The starting design is a 113-residue nanobody modelled against PhoP, the alkaline phosphatase synthesis transcriptional regulatory protein. All structures and binding outcomes here come from computation, not experiment.

Target: MEVIARVKAQLRRCSEFNYNEKKHTETIVVGELKLDTNSCVIYKGDKPISITSIEYKLLLLLMGNPKKVFTKKQIFESVWNEPFYGDDNTIMVHISKLRDKIEEDSKNPVYLKTIRGLGYKFESKK

Starting nanobody: DVQLQASGGGSVQAGGSLRLSCVASQNISSFFLVGWYRQVPGSQRERVALIISRYDIYAGSVEGRFTISRDNAKNSIYLQMNNLKPEDSAVYYCRAFDDLNYWGQGTQVTVSS

A model of the two together, with the target as the first chain:
Amino acid sequence: MEVIARVKAQLRRCSEFNYNEKKHTETIVVGELKLDTNSCVIYKGDKPISITSIEYKLLLLLMGNPKKVFTKKQIFESVWNEPFYGDDNTIMVHISKLRDKIEEDSKNPVYLKTIRGLGYKFESKK
Amino acid sequence: DVQLQASGGGSVQAGGSLRLSCVASQNISSFFLVGWYRQVPGSQRERVALIISRYDIYAGSVEGRFTISRDNAKNSIYLQMNNLKPEDSAVYYCRAFDDLNYWGQGTQVTVSS
Repeated sequence: MEVIARVKAQLRRCSEFNYNEKKHTETIVVGELKLDTNSCVIYKGDKPISITSIEYKLLLLLMGNPKKVFTKKQIFESVWNEPFYGDDNTIMVHISKLRDKIEEDSKNPVYLKTIRGLGYKFESKK
Repeated sequence: DVQLQASGGGSVQAGGSLRLSCVASQNISSFFLVGWYRQVPGSQRERVALIISRYDIYAGSVEGRFTISRDNAKNSIYLQMNNLKPEDSAVYYCRAFDDLNYWGQGTQVTVSS
């Protein structure tokens, strides 16, 4: 209940910044996605989306460095803080779940893209 | 339990510099996110500069003027603030996060014109 109220108030402030100065908002914004770096909340438009701690860390990393291609090793070692031994399943499961939450069509992603042979990146459609 | 102690605030004229320090009571070198936020009374706490894993992220209004760094041997996080402006006046808080949030008590920065 308090979380919802804080989220709505913060969204209104972000909306004002988004109209005029996206680079100066208190959120990380890519397209219609707004990641609140003060609390573990992401918005699609005005709608808050429930995410896990791992999903939040993935979003912070990727949306904080848009258009950068992160290798699977870089993602795993950053988010799980453990050496990467080449097991793709953990990353792929979380990427798939995250796409289901943020993409209009998870099978044709426009934000969270696979770069075949390299890794993943986050960018807006266009 | 992790305790963060922020220091280095003070009063400075516009164009001046300050260096903030945040010392952790234990090792935070493996934490996912460390960084600095600021708050003006009546407003929400806002991001200033973060280290996410090993990648630096800055608010647009401070980019090129502020530099975040850390010294893992000293369990410390720093914010070098150059070319300070009156709009940078706020209480600055350090944060460390890896599933639980830890916040410092804050240090006041006041920039007069």

Numbering is sequential along each chain, not by an antibody scheme. The binder's CDR1 and CDR2 cover a helical surface around target L60, L61 and S78. CDR3 meets target Y56 and K57, and the framework reaches loops at target E26, T37 and N38.

## Round 1: V34I

Binder V34, in CDR1, has no lasting target contact. The replacement is predicted to be tolerated, without gain. Isoleucine makes no steady contact either, and the working design keeps valine.

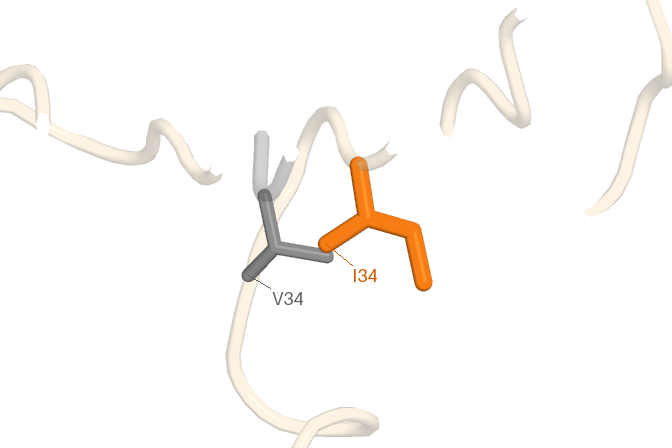
V34I has no target residue near enough to draw; close-ups show old side chains gray, new ones orange and target residues blue. In every panel, a dashed line is a polar contact in that particular model; the text goes by what most predictions agree on, which may be fewer bonds.

## Round 2: F32D, S53H

Binder F32 (CDR1) lies against target K57, L60, S78 and V79, while binder S53 (CDR2) hydrogen-bonds to target S78. The pair is predicted to be severely damaging and is discarded. No reliable pose emerges. A charge on that largely hydrophobic patch could be costly, but histidine may share the blame.

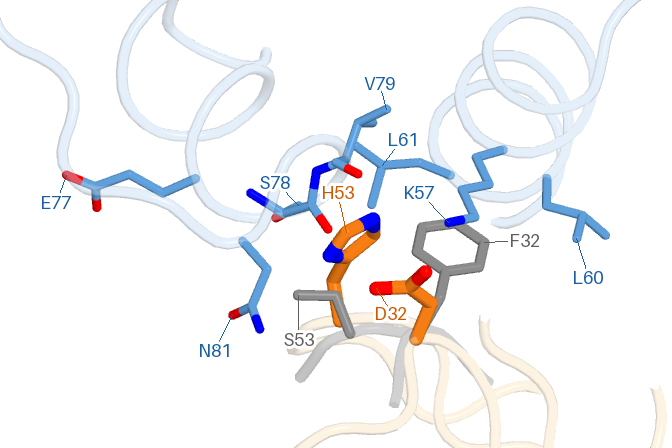
F32D and S53H, overlaid on the earlier pose, near target K57, L60, S78 and V79.

## Round 3: R54K

Binder R54, in CDR2, does not consistently touch the target. Lysine comes out ahead in the prediction and enters the working design. It forms no steady contact either, so the interface doesn't explain the gain.

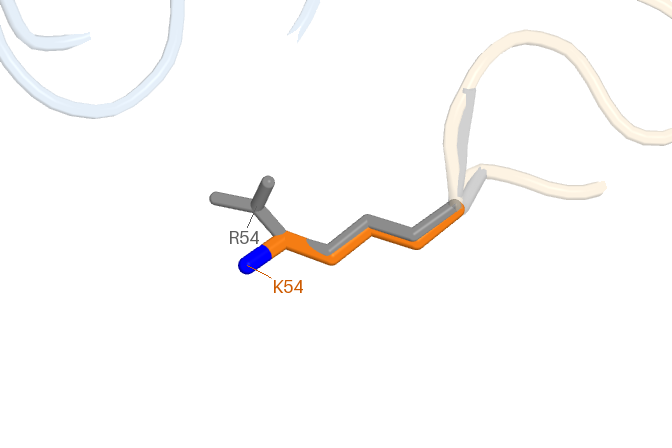
R54K, with the old binder overlaid on the new pose and no target residue within drawing range.

## Round 4: Y55L, N101Y

Binder Y55 (CDR2) rests on target L61, K68 and F70, and binder N101 (CDR3) hydrogen-bonds to target N38's backbone. These replacements are expected to reduce affinity sharply and are dropped. The model finds no dependable pose; losing the ring, the amide or both could be responsible.

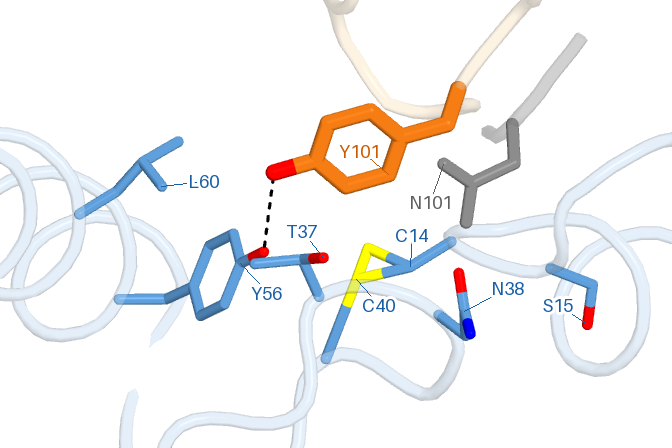
N101Y near target T37, N38 and C40.

## Round 5: Y55Q

Now only binder Y55 changes, at its site on target L61, K68 and F70. Glutamine is inferior by the score, so tyrosine stays. Only the F70 contact survives, suggesting that a flexible polar chain covers this patch less well than a broad ring.

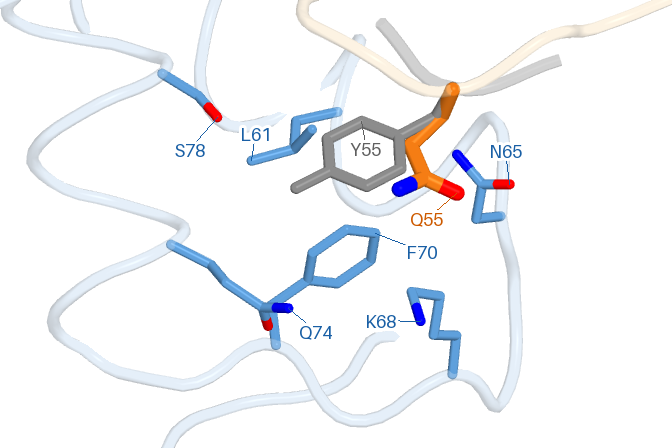
Y55Q beside target L61, K68 and F70.

## Round 6: S53A, F97Y, Y102L

Binder S53 hydrogen-bonds to target S78. In CDR3, F97 touches target C14 and Y56, while Y102 has no regular partner. The prediction is essentially unchanged, and nothing is adopted. In a shifted pose, alanine still meets S78, Y97 contacts target Y56 and K57, and L102 stays unengaged. Serine's hydrogen bond seems dispensable in this combination.

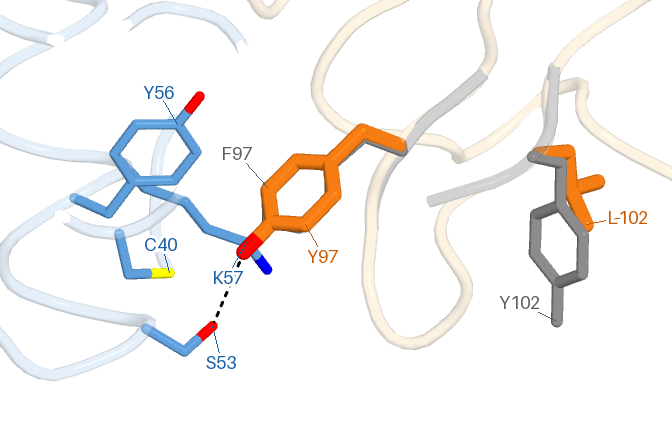
F97Y and Y102L, with the old binder overlaid on the new pose, near target Y56 and K57.

## Round 7: Y102S

Binder Y102 lacks a steady target contact. Serine is predicted to be tolerated but no better, and is not kept. It stays unengaged too, probably explaining the indifference, although binder Y55 now reaches target N65 and binder N101 reaches target F17.

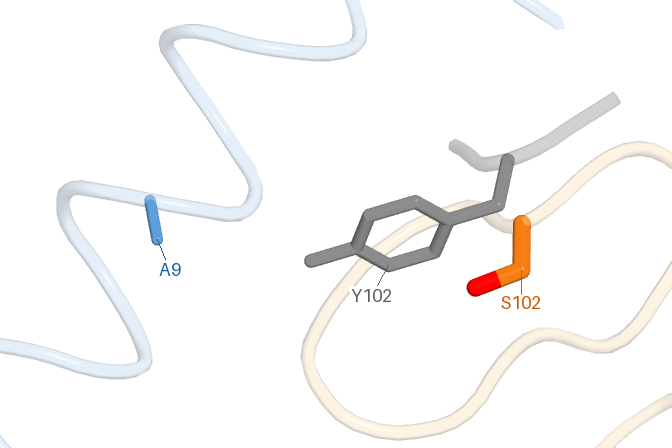
Y102S near target A9.

## Round 8: Y55W, R95F, D99H

Binder Y55 covers target L61, K68 and F70. In CDR3, R95 hydrogen-bonds to target T37's backbone, and D99 bonds to target S53 and forms a salt bridge with target K57. The trio is predicted to impair binding drastically and is rejected. With no trustworthy pose, extra bulk and lost polar contacts are both plausible causes.

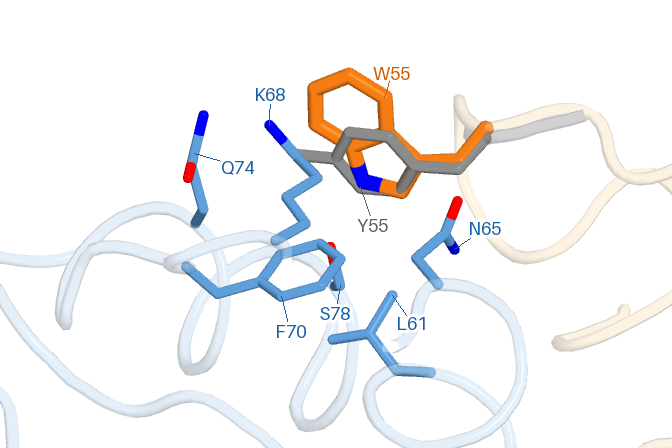
Y55W, overlaid on the earlier pose, among target L61, K68 and F70.

## Round 9: I57K, F97L

Binder I57 (CDR2) touches target G64, and binder F97 touches target C14 and Y56. The variant comes out level in the prediction, leaving the working design unchanged. Lysine still meets G64, and leucine retains only Y56. New contacts elsewhere, including binder R47's hydrogen bond to target T27's backbone, may compensate.

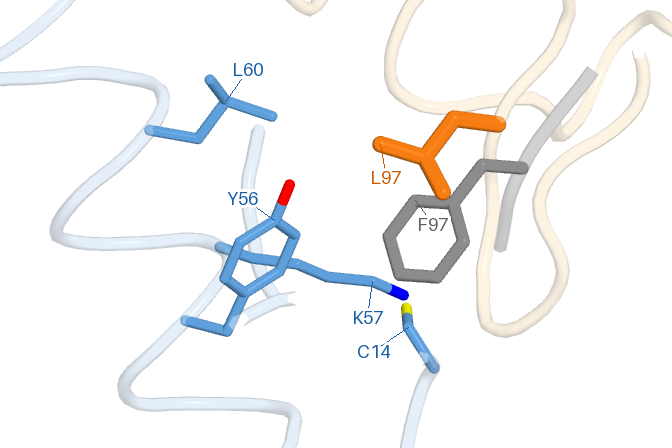
F97L near target C14, Y56, K57 and L60.

## Round 10: I57T, F97Y

Again binder I57 starts against target G64, and binder F97 against target C14 and Y56. This pairing is predicted to be advantageous, and both replacements carry forward. Threonine adds a hydrogen bond to G64's backbone, and tyrosine contacts target Y56 and L60. Either could outweigh the lost salt bridge between binder R47 and target E26.

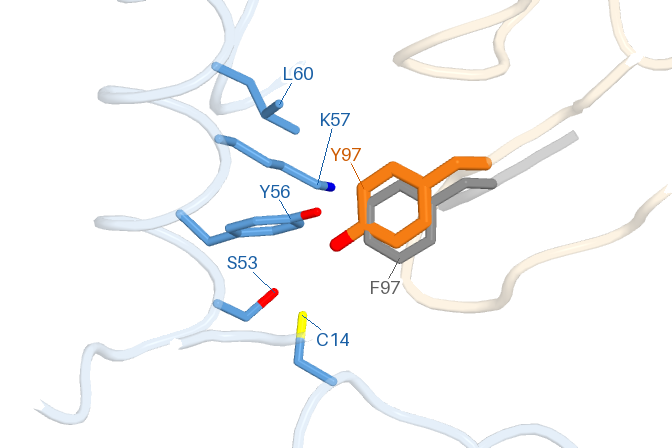
F97Y beside target C14, Y56 and L60.

## Round 11: S53K, R95P

Binder S53 hydrogen-bonds to target S78, and binder R95 to target T37's backbone. The variant falls far behind in the prediction and is set aside. No convincing pose results. Proline cannot donate a hydrogen bond and may distort the base of CDR3, though lysine's contribution is unknown.

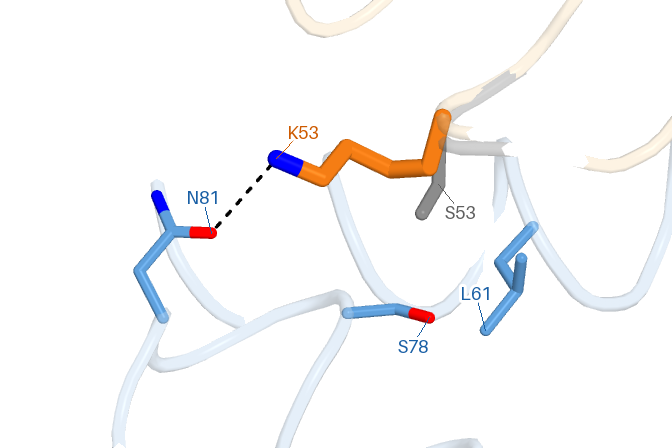
S53K near target L61, S78 and N81.

## Round 12: S30Q, S53R, L100R

Binder S30 (CDR1) grazes target N81, binder S53 bonds to target S78, and binder L100 (CDR3) contacts target R12. Together the replacements are predicted to be neutral, and none is kept. Q30 still only grazes N81, and R100 has no steady contact. R53 bonds to S78's backbone and reaches N81, so a long, flexible chain can apparently fit.

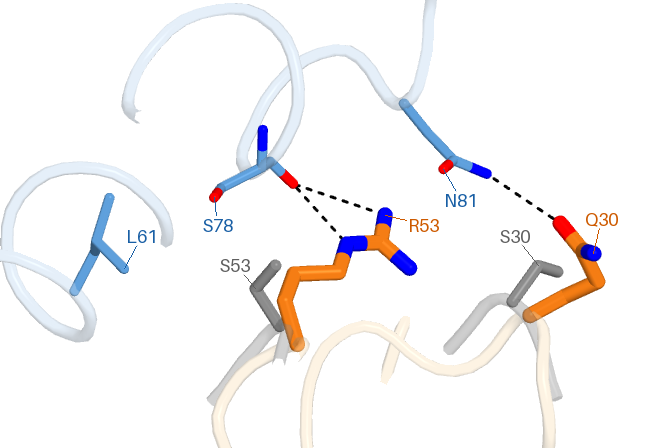
S53R and S30Q near target L61, S78 and N81.

## Round 13: S53Y

Binder S53, the partner of target S78, changes alone. Tyrosine is expected to reduce affinity greatly, so serine remains. No pose is well supported. Since alanine and arginine were accommodated in combinations, the trouble may be a rigid ring that cannot bend away, which also fits histidine in round 2.

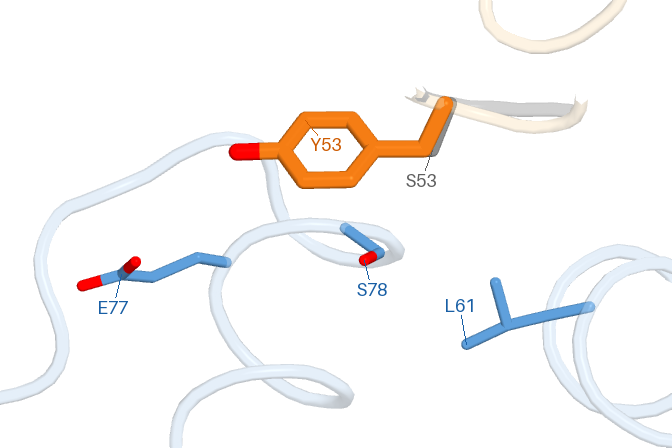
S53Y beside target L61, E77 and S78.

## Round 14: D56P, Y97W, D99N

Binder D56 (CDR2) brushes target N65, binder Y97 contacts target Y56 and L60, and binder D99 engages target S53 and K57. The combination is superior by the score and becomes the working design.

Proline's backbone hydrogen-bonds to N65, tryptophan adds target K57 to the ring's contacts, and asparagine keeps the bond to target S53 without the salt bridge. Binder R47 regains its salt bridge to target E26, while binder F32 loses target V79. A stiffer loop and a broader ring may both help, but neither is isolated.

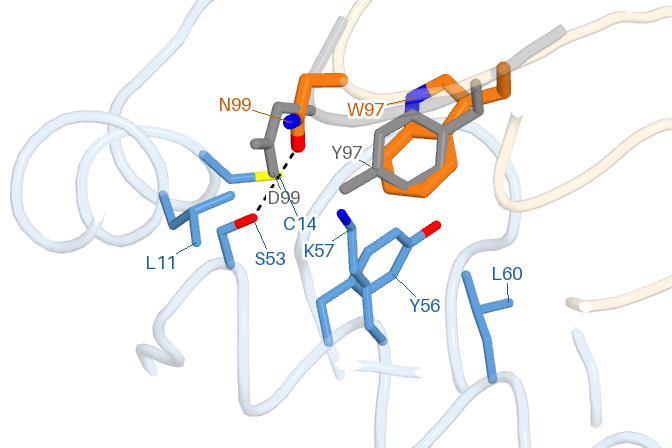
Y97W and D99N near target S53, Y56, K57 and L60.

## Round 15: F32W, P56N

Binder F32 lies on target K57 and L60, and binder P56's backbone bonds to target N65. The pair is predicted to be highly damaging and is not retained.

Tryptophan keeps both contacts and bonds to target S78's backbone, but asparagine hardly reaches N65. Binder W97 loses target L60, and salt bridges from binder R47 and D98 to target E26 and K57, respectively, disappear. Crowding by the larger ring or a looser CDR2 could explain this.

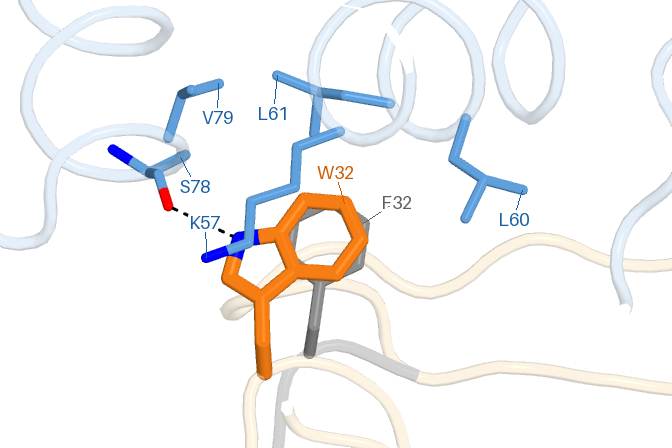
F32W among target K57, L60, S78 and V79.

## Round 16: R95K, N99G

Binder R95 hydrogen-bonds to target T37's backbone, and binder N99 to target S53. These replacements are predicted to improve binding, and both are adopted.

Lysine preserves the T37 bond, while glycine only skims target Q10. Binder F32, Q44 and L100 gain target S78, K23 and R13, respectively, though the framework loses contacts to target H24 and E26. Glycine might let CDR3 settle differently, but its effect cannot be separated from lysine's.

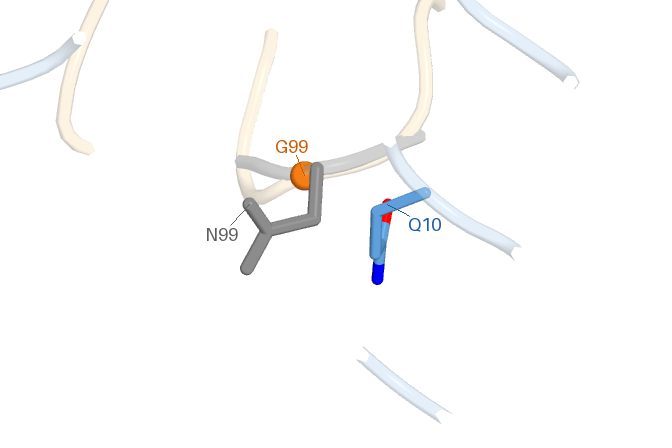
N99G near target Q10, with the old binder overlaid on the new pose.

## Round 17: Y55H, L100Q

Binder Y55 spans target L61, K68, F70 and Q74, and binder L100 meets target Q10 and R13. The variant comes out behind in the prediction, so the working design stands. Histidine retains only K68 and F70, glutamine scarcely reaches R13, and binder P56 loses its bond to target N65. Reduced nonpolar coverage probably outweighs small gains elsewhere.

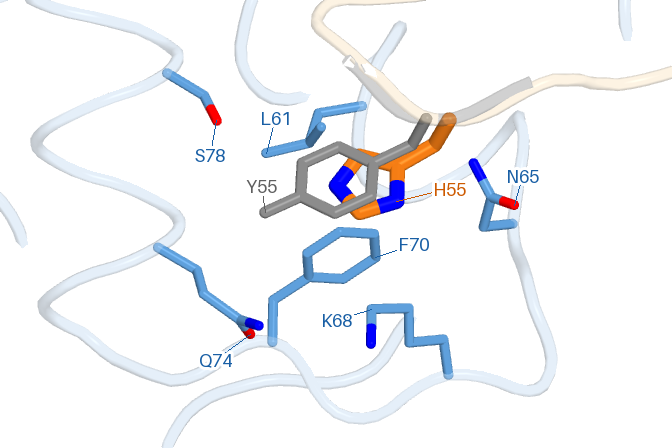
Y55H near target L61, K68, F70 and Q74.

## What the predictions favor

The best design comes from round 16 and carries R54K, D56P, I57T, R95K, F97W and D99G. It is far superior to the start by the score, with a confidently modelled interface.

Its sequence: DVQLQASGGGSVQAGGSLRLSCVASQNISSFFLVGWYRQVPGSQRERVALIISKYPTYAGSVEGRFTISRDNAKNSIYLQMNNLKPEDSAVYYCKAWDGLNYWGQGTQVTVSS

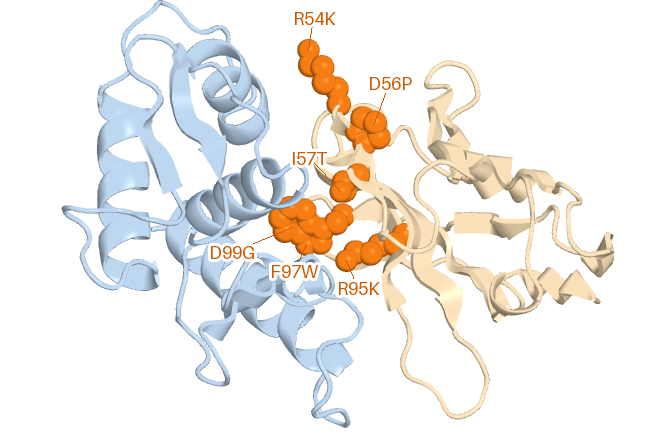
The final complex, with the target pale blue, the binder pale orange and side chains differing from the start as orange spheres.

The predictions favor aromatic cover over the target's helical surface: binder F32 on target K57, L60 and S78, binder Y55 on target L61, K68, F70 and Q74, and binder W97 on target Y56 and K57. Binder L33, I52 and L100 add aliphatic contacts. Position 97 accepts several hydrophobic side chains, whereas every variant replacing F32 or Y55 fares worse, although only Y55Q is tested alone.

Around that core, the favored design hydrogen-bonds to the target's loops: binder Y37 and K95 to target T37, binder N101 to target N38, binder T57 to target G64, and binder P56's backbone to target N65. Binder position 99 needs no acidic side chain, and positions 34 and 102 accept the replacements tried.

The clearest things to avoid, in these predictions, are tyrosine at binder position 53 and glutamine at 55. Losing the hydrogen-bond donor at 95 also looks risky, though that evidence comes only from combined replacements.